Interviewer: The target is bacterial 2-C-methyl-D-erythritol 2,4-cyclodiphosphate synthase: MPERRKKSKNNKPRRSSVSSSSSAKALKLRWVVGLGYDVHRLVKGRRLVLGGVEIPSNVGGLYGHSDADVLCHAVADACLGAFGLGDIGEHFPPSQPKWKNISSLLLLDWVRVAVEKKKGKIMHIDSTIIAQEPKIAPYRMRMKAQIAAALRLPPERVSVKATTPETLGALGRREGIAAMAVALGQY

The starting design is a 91-residue minibinder: MSVLEFYYLIAIARNREQVEEAVEEILSQDLEAWVDFLKYAINEVKESLSNLYADKDKDDEQLKFMIYRYEILLEYLKYALELVEEKYAEQ

Computed backbone of the complex, before any changes:
Amino acid sequence: MPERRKKSKNNKPRRSSVSSSSSAKALKLRWVVGLGYDVHRLVKGRRLVLGGVEIPSNVGGLYGHSDADVLCHAVADACLGAFGLGDIGEHFPPSQPKWKNISSLLLLDWVRVAVEKKKGKIMHIDSTIIAQEPKIAPYRMRMKAQIAAALRLPPERVSVKATTPETLGALGRREGIAAMAVALGQY
Amino acid sequence: MSVLEFYYLIAIARNREQVEEAVEEILSQDLEAWVDFLKYAINEVKESLSNLYADKDKDDEQLKFMIYRYEILLEYLKYALELVEEKYAEQ
Repeated sequence: MPERRKKSKNNKPRRSSVSSSSSAKALKLRWVVGLGYDVHRLVKGRRLVLGGVEIPSNVGGLYGHSDADVLCHAVADACLGAFGLGDIGEHFPPSQPKWKNISSLLLLDWVRVAVEKKKGKIMHIDSTIIAQEPKIAPYRMRMKAQIAAALRLPPERVSVKATTPETLGALGRREGIAAMAVALGQY
Repeated sequence: MSVLEFYYLIAIARNREQVEEAVEEILSQDLEAWVDFLKYAINEVKESLSNLYADKDKDDEQLKFMIYRYEILLEYLKYALELVEEKYAEQ
């Protein structure tokens, strides 16, 4: 019990005594990857927010407890997943009223801090919005800038892409919008 | 720039200079309407903080982080309001 943890620490300080050796310098970079996916249904009377950008919409906005920013949620889940930290709903349960209306960009900022506490670093984000409407392309550069600012990344390390579901299925019937993201990280 | 996009820029601003940059983007718009929005947003953030403070005695690091970020957001919205009111008074 305590001895196991103390065994882990008992002569680990010898790393400092060998600081000039290859073993003390052998803290290895470890590349990690995470995947996020999120979908929210479209409802009339809500603003459409994606990547922290409000988009004019004839199909309504996304339903949820926060700003329902499906892109930011997918990015958050990708970053958390890369470092074994679960997903955003685990950390900010929608059942808890205190998290109601928390900005998704602030959730991303928290994710950055959570990763840093694990001694990790987010290195790159790739993402795709799946939406039949509205057209996403005019807003992608602003979404990229907002996500990069929230994660404290250079904008060139954030990619935001868009595709349609080709009129197929619920997304093609404009019942929702989905997003997926991949995060590359390192320790 | 919409009121929501402005709010998000202030929410992630790291210093007053970034608040000033965001305010510059709206100075050519209806400043009376922006004053009304900023006062509304300040009250909404105060309510959010009140809800978060209800759990403040818990030693929860994510709660502490969100309180910290919302306190900064409140300060920056107040600063933005001062800048917009000053420009509006010049009209």

Where do they meet?

Designer: Binder helix 4 lies across a hydrophobic patch that includes target Phe92, Trp99, Ile102, Leu106 and Trp110. Helix 1 reaches target Val49, Glu54 and Arg142, while the end of helix 3 meets target Lys98. All structures and binding effects here are computed, and would need experiments to confirm them.

Interviewer: Each trial alters the best design so far, the template. Binder Phe65 rests against target Asp109, Trp110 and Val113. Is binding diminished in the F65M variant?

Designer: Yes, predicted binding is greatly diminished. No reliable pose emerges, so I can only infer that a flexible chain replaces the flat ring poorly.

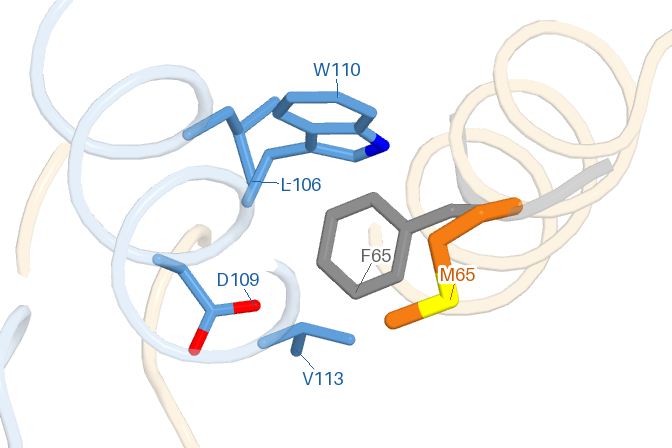
F65M, with the old side chain gray, the new one orange, and target Leu106, Asp109, Trp110 and Val113 blue. Each close-up shows one of several predicted models, with close polar atoms joined by dashes; the text counts only contacts that most of the models share.

Interviewer: Binder Tyr70 lies on target Ile102 and Leu106. Does Y70W undermine what the template does well?

Designer: Yes, it is predicted to undermine it. The variant cannot be placed with confidence; perhaps the larger ring fits badly against those two residues.

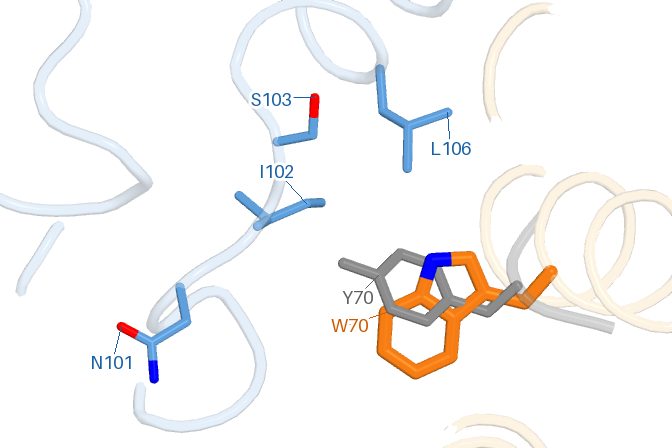
Y70W beside target Asn101, Ile102, Ser103 and Leu106.

Interviewer: Back to binder Phe65, on target Asp109, Trp110 and Val113. Would F65H compromise the hold?

Designer: Unlikely; the predicted hold stays about the same. Histidine still meets target Trp110 and Val113 and hydrogen-bonds to Asp109, suggesting that a smaller, polar aromatic ring can serve. The template keeps phenylalanine.

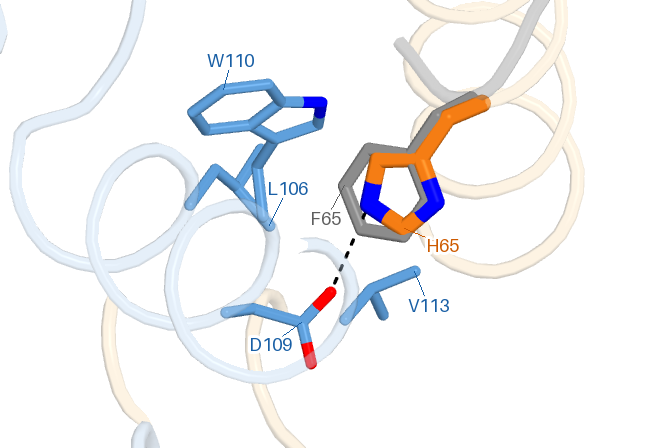
F65H beside target Asp109, Trp110 and Val113.

Interviewer: True or false: F65Q, replacing that same ring, makes a weaker binder.

Designer: True, it is predicted to be weaker, and there is no dependable pose to inspect. Glutamine can hydrogen-bond much as histidine does, so polarity without a ring seems insufficient.

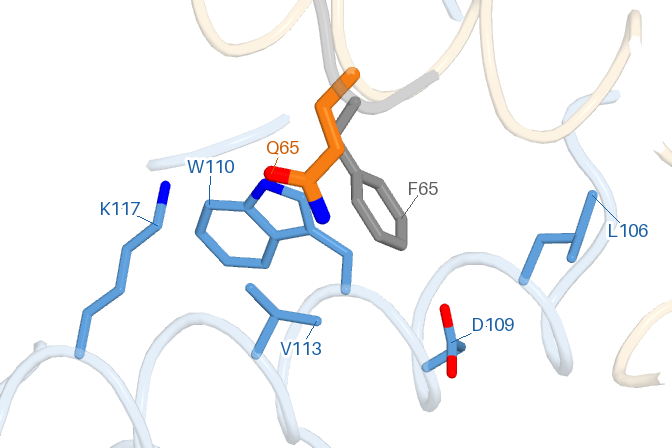
F65Q beside target Asp109, Trp110, Val113 and Lys117.

Interviewer: Binder Arg14, in a loop, touches target Arg152, putting two positive charges close together. How would binding shift with R14V?

Designer: It is not expected to shift much. Valine only grazes target Arg152, and binder Met66 loses contact with target Trp110. Relief from repulsion may be offset by lost packing.

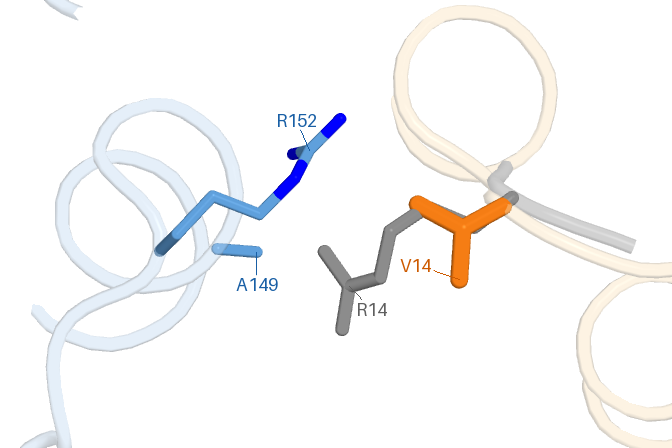
R14V near target Ala149 and Arg152.

Interviewer: Binder Arg69, on helix 4, leans on target Leu106 and forms a salt bridge with Asp109. Rank R69A against the template: which binds more strongly?

Designer: The template, by a wide predicted margin. The variant's placement is uncertain, but alanine cannot form a salt bridge, which is a plausible cause.

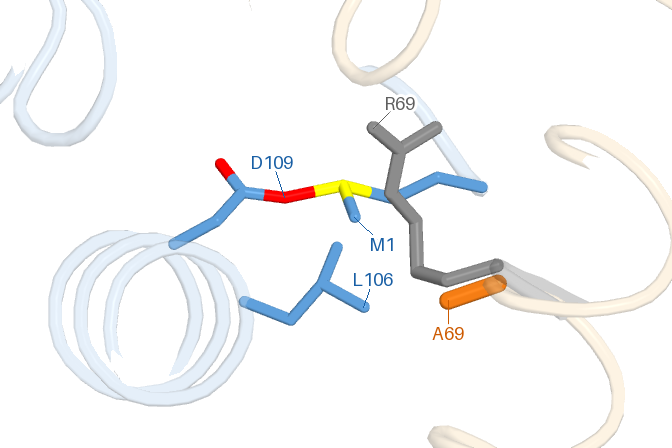
R69A near target Leu106 and Asp109.

Interviewer: Binder Leu52, on helix 3, touches target Lys98 and Trp99. Is binding diminished with L52V?

Designer: Yes, in the prediction it is. No trustworthy pose shows why, though valine is shorter and less comfortable in a helix, and either could matter.

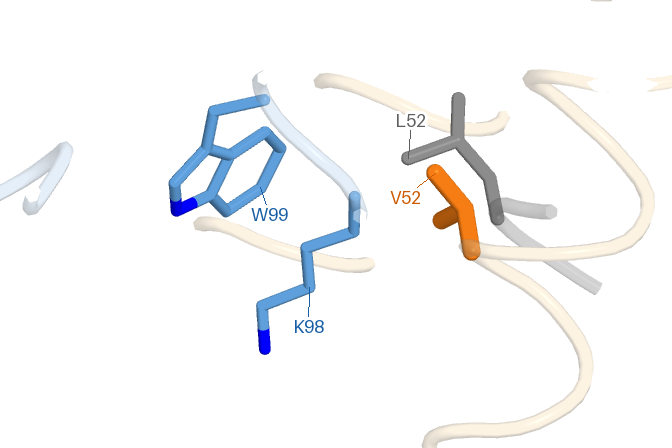
L52V beside target Lys98 and Trp99.

Interviewer: Binder Ala11, on helix 1, just brushes target Leu106. Does A11W undermine the template?

Designer: Yes, it severely undermines computed binding, and no convincing complex results. I suspect the gap between the helix and the target is too narrow for tryptophan.

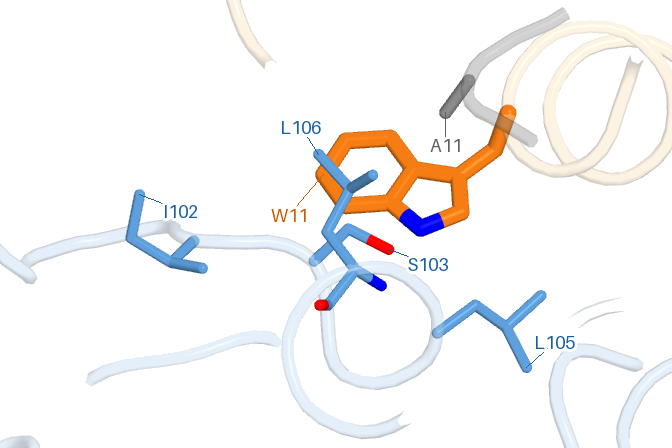
A11W laid onto the earlier design's pose, with target Ile102, Ser103, Leu105 and Leu106.

Interviewer: Binder Arg14 still sits against target Arg152. Would R14H compromise the hold?

Designer: Unlikely; the modelled hold is about equal. Histidine touches target Arg152 and hydrogen-bonds to it, while binder Met66 again loses target Trp110. The position appears tolerant, and the starting design remains the template.

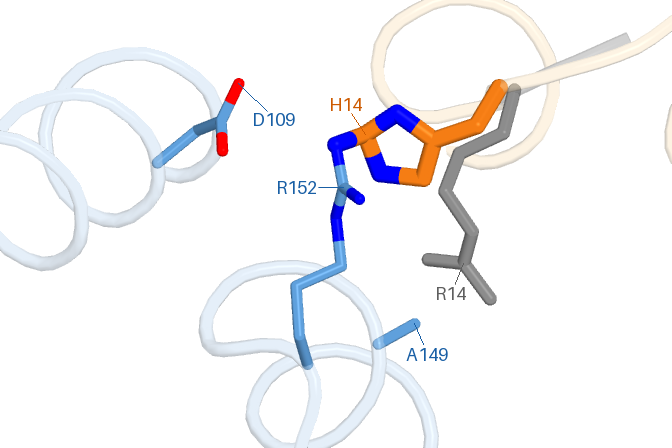
R14H near target Asp109, Ala149 and Arg152.

Interviewer: Binder Gln62, on helix 4, hydrogen-bonds to the backbone of target His91 and contacts Trp99 and Trp110. True or false: Q62K makes a weaker binder.

Designer: False, it is predicted to be stronger. Lysine nestles against target His91, Phe92, Trp99 and Trp110, although binder Met66 gives up its contact with the last of these. Lysine's long hydrocarbon stem and positive tip probably suit these aromatic surroundings. Q62K joins the template.

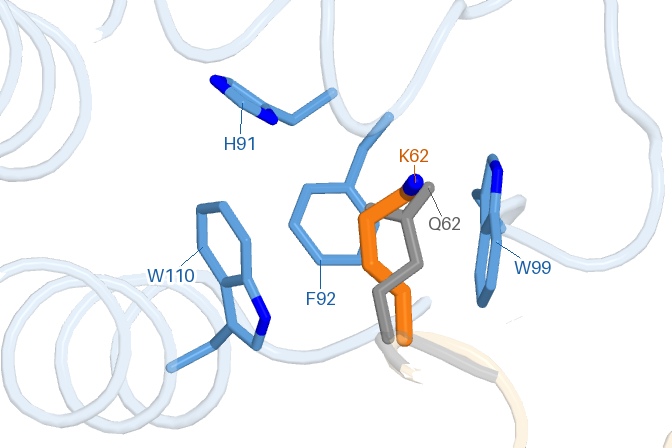
Q62K among target His91, Phe92, Trp99 and Trp110.

Interviewer: In this template, binder Arg69 touches target Leu106, pairs with Asp109 and lies near the like-charged Arg152. How would binding shift with R69A now?

Designer: It is expected to weaken sharply. Alanine still reaches target Leu106, but the salt bridge is gone, the binder moves, and its Tyr8 no longer rests on target Asp67. The charge pair may help anchor the whole arrangement.

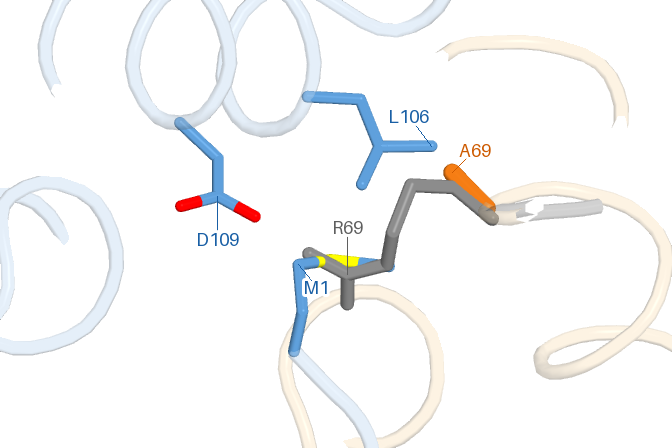
R69A with target Leu106 and Asp109.

Interviewer: Binder Val3, early in helix 1, hardly reaches target Arg47. Which binds more strongly, V3F or the template?

Designer: Neither; they look equivalent in the prediction. Phenylalanine finds no lasting contact with the target, so its extra surface apparently goes unused. Valine stays.

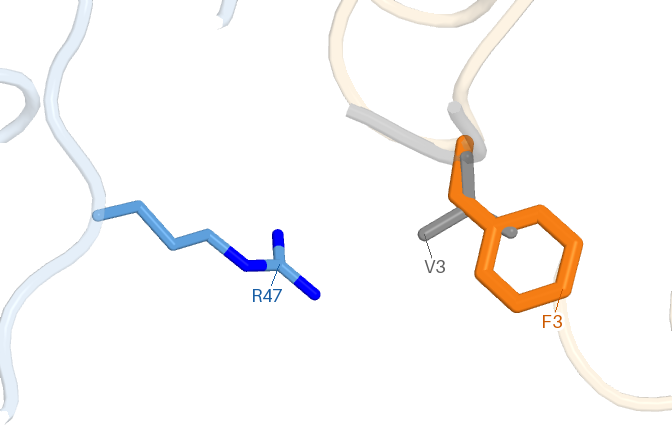
V3F with target Arg47.

Interviewer: Consider binder Phe65 again, against target Asp109, Trp110 and Val113. Is binding diminished in the F65I variant?

Designer: Yes, computed binding falls steeply. Of those three partners, isoleucine keeps only Trp110. Some packing appears elsewhere, but binder Ser2 loses its hydrogen bond to target Glu54. Taken together, the substitutions here suggest that a flat aromatic shape matters more than hydrophobicity alone.

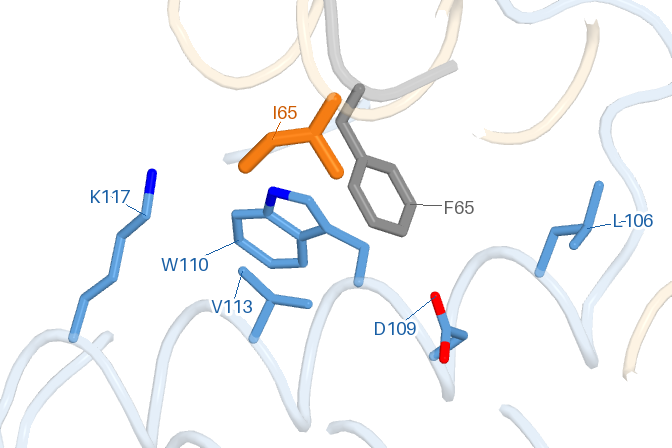
F65I beside target Asp109, Trp110 and Val113.

Interviewer: Binder Leu9, on helix 1, makes only glancing contact with target Gln146. Does L9T undermine what the template does well?

Designer: No, it is predicted to build on it. Threonine hydrogen-bonds to target Gln146, though binder Tyr8 loses its hydrogen bond and packing with target Asp67. A small hydroxyl-bearing side chain probably matches the glutamine's amide better than leucine does. L9T is carried forward.

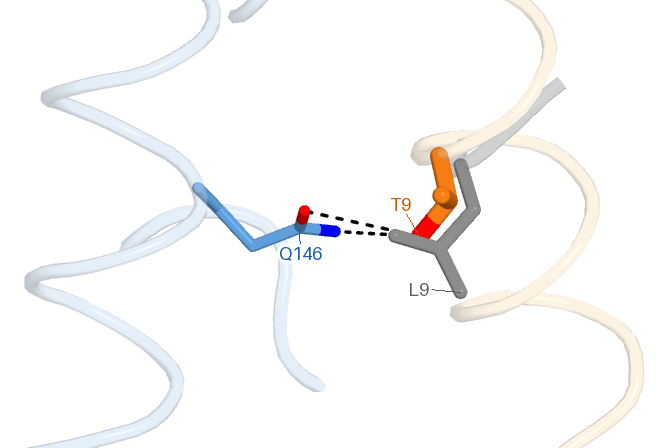
L9T beside target Gln146.

Interviewer: Binder Ser2, in the loop before helix 1, hydrogen-bonds to target Glu54. Would S2M compromise the hold?

Designer: Unlikely; the modelled hold tightens. Methionine trades that bond for packing against target Glu54 and Pro56. The backbones of binder Val3 and Leu4 now hydrogen-bond to target Glu54, and that leucine gains contact with target Val49. The substitution seems to seat the start of the helix better, and it enters the template.

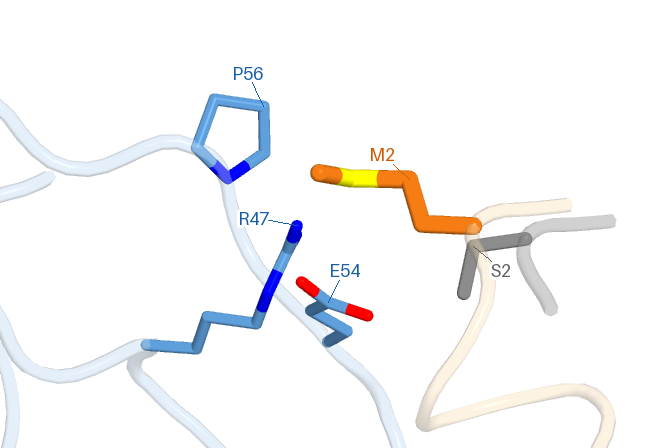
S2M near target Arg47, Glu54 and Pro56.

Interviewer: Besides that backbone bond, binder Leu4 lies against target Arg47, Val49 and Glu54. True or false: L4K makes a weaker binder.

Designer: False; predicted binding barely shifts. Lysine keeps the same contacts, probably because its stem stands in for leucine and the backbone bond needs no particular side chain. The template retains leucine.

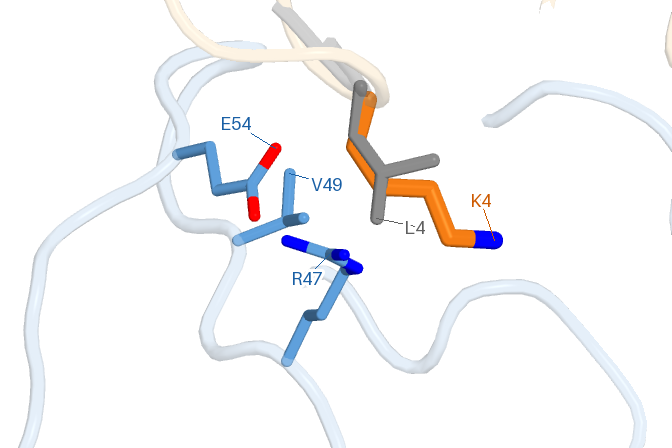
L4K beside target Arg47, Val49 and Glu54.

Interviewer: Binder Leu73, on helix 4, has no consistent contact with the target. How would binding shift with L73Y?

Designer: It is predicted to strengthen. Tyrosine only skims target Leu106, while binder Leu52 gains contact with target Ile102 and binder Tyr8 loses target Gly52. These contacts don't clearly explain the gain. L73Y is kept.

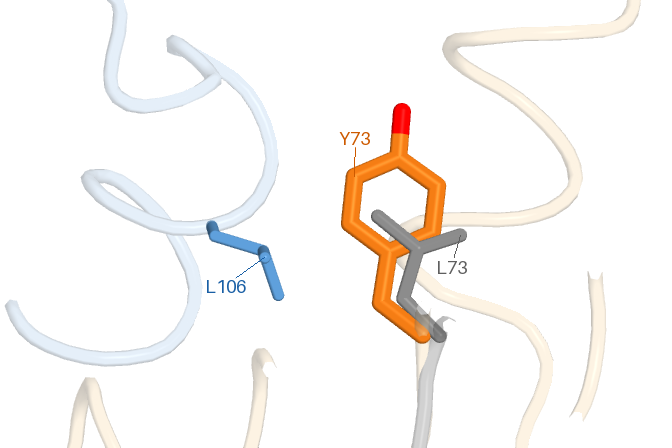
L73Y near target Leu106.

Interviewer: Which design comes out best overall?

Designer: The one carrying S2M, L9T, Q62K and L73Y. It is predicted to bind far better than the starting design, and its interface is modelled with confidence. Its sequence is: MMVLEFYYTIAIARNREQVEEAVEEILSQDLEAWVDFLKYAINEVKESLSNLYADKDKDDEKLKFMIYRYEIYLEYLKYALELVEEKYAEQ

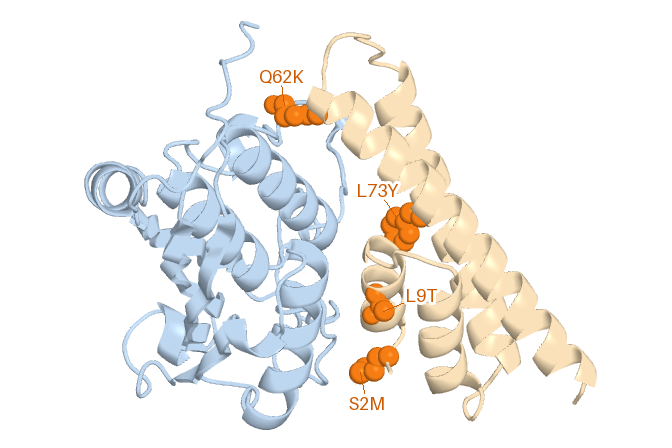
The whole final complex, with the target pale blue, the binder pale orange, and side chains that differ from the start as orange spheres.

Interviewer: So what does this target want from a binder?

Designer: On binder helix 4, the predictions favor a flat aromatic ring at position 65, phenylalanine or histidine, against target Trp110 and Val113, and arginine at 69 to pair with target Asp109. They prefer lysine to glutamine at 62, among the target's aromatic rings, and favor tyrosine at 70 and 73, though the reason at 73 is unclear. Binder Met66 covers much of the hydrophobic patch, but no trial tests it.

At the binder's other end, they favor methionine at 2 against target Pro56, with the neighboring backbone bonded to target Glu54, and a small hydrogen-bonding residue at 9 facing target Gln146. On helix 3, leucine at 52 suits target Lys98 and Trp99. Binder positions 3, 4 and 14 tolerate the substitutions tried without benefiting from them.

The predictions argue against losing the ring at 65 or the salt bridge at 69, shortening 52 to valine, or putting a bulky tryptophan at 11 or 70.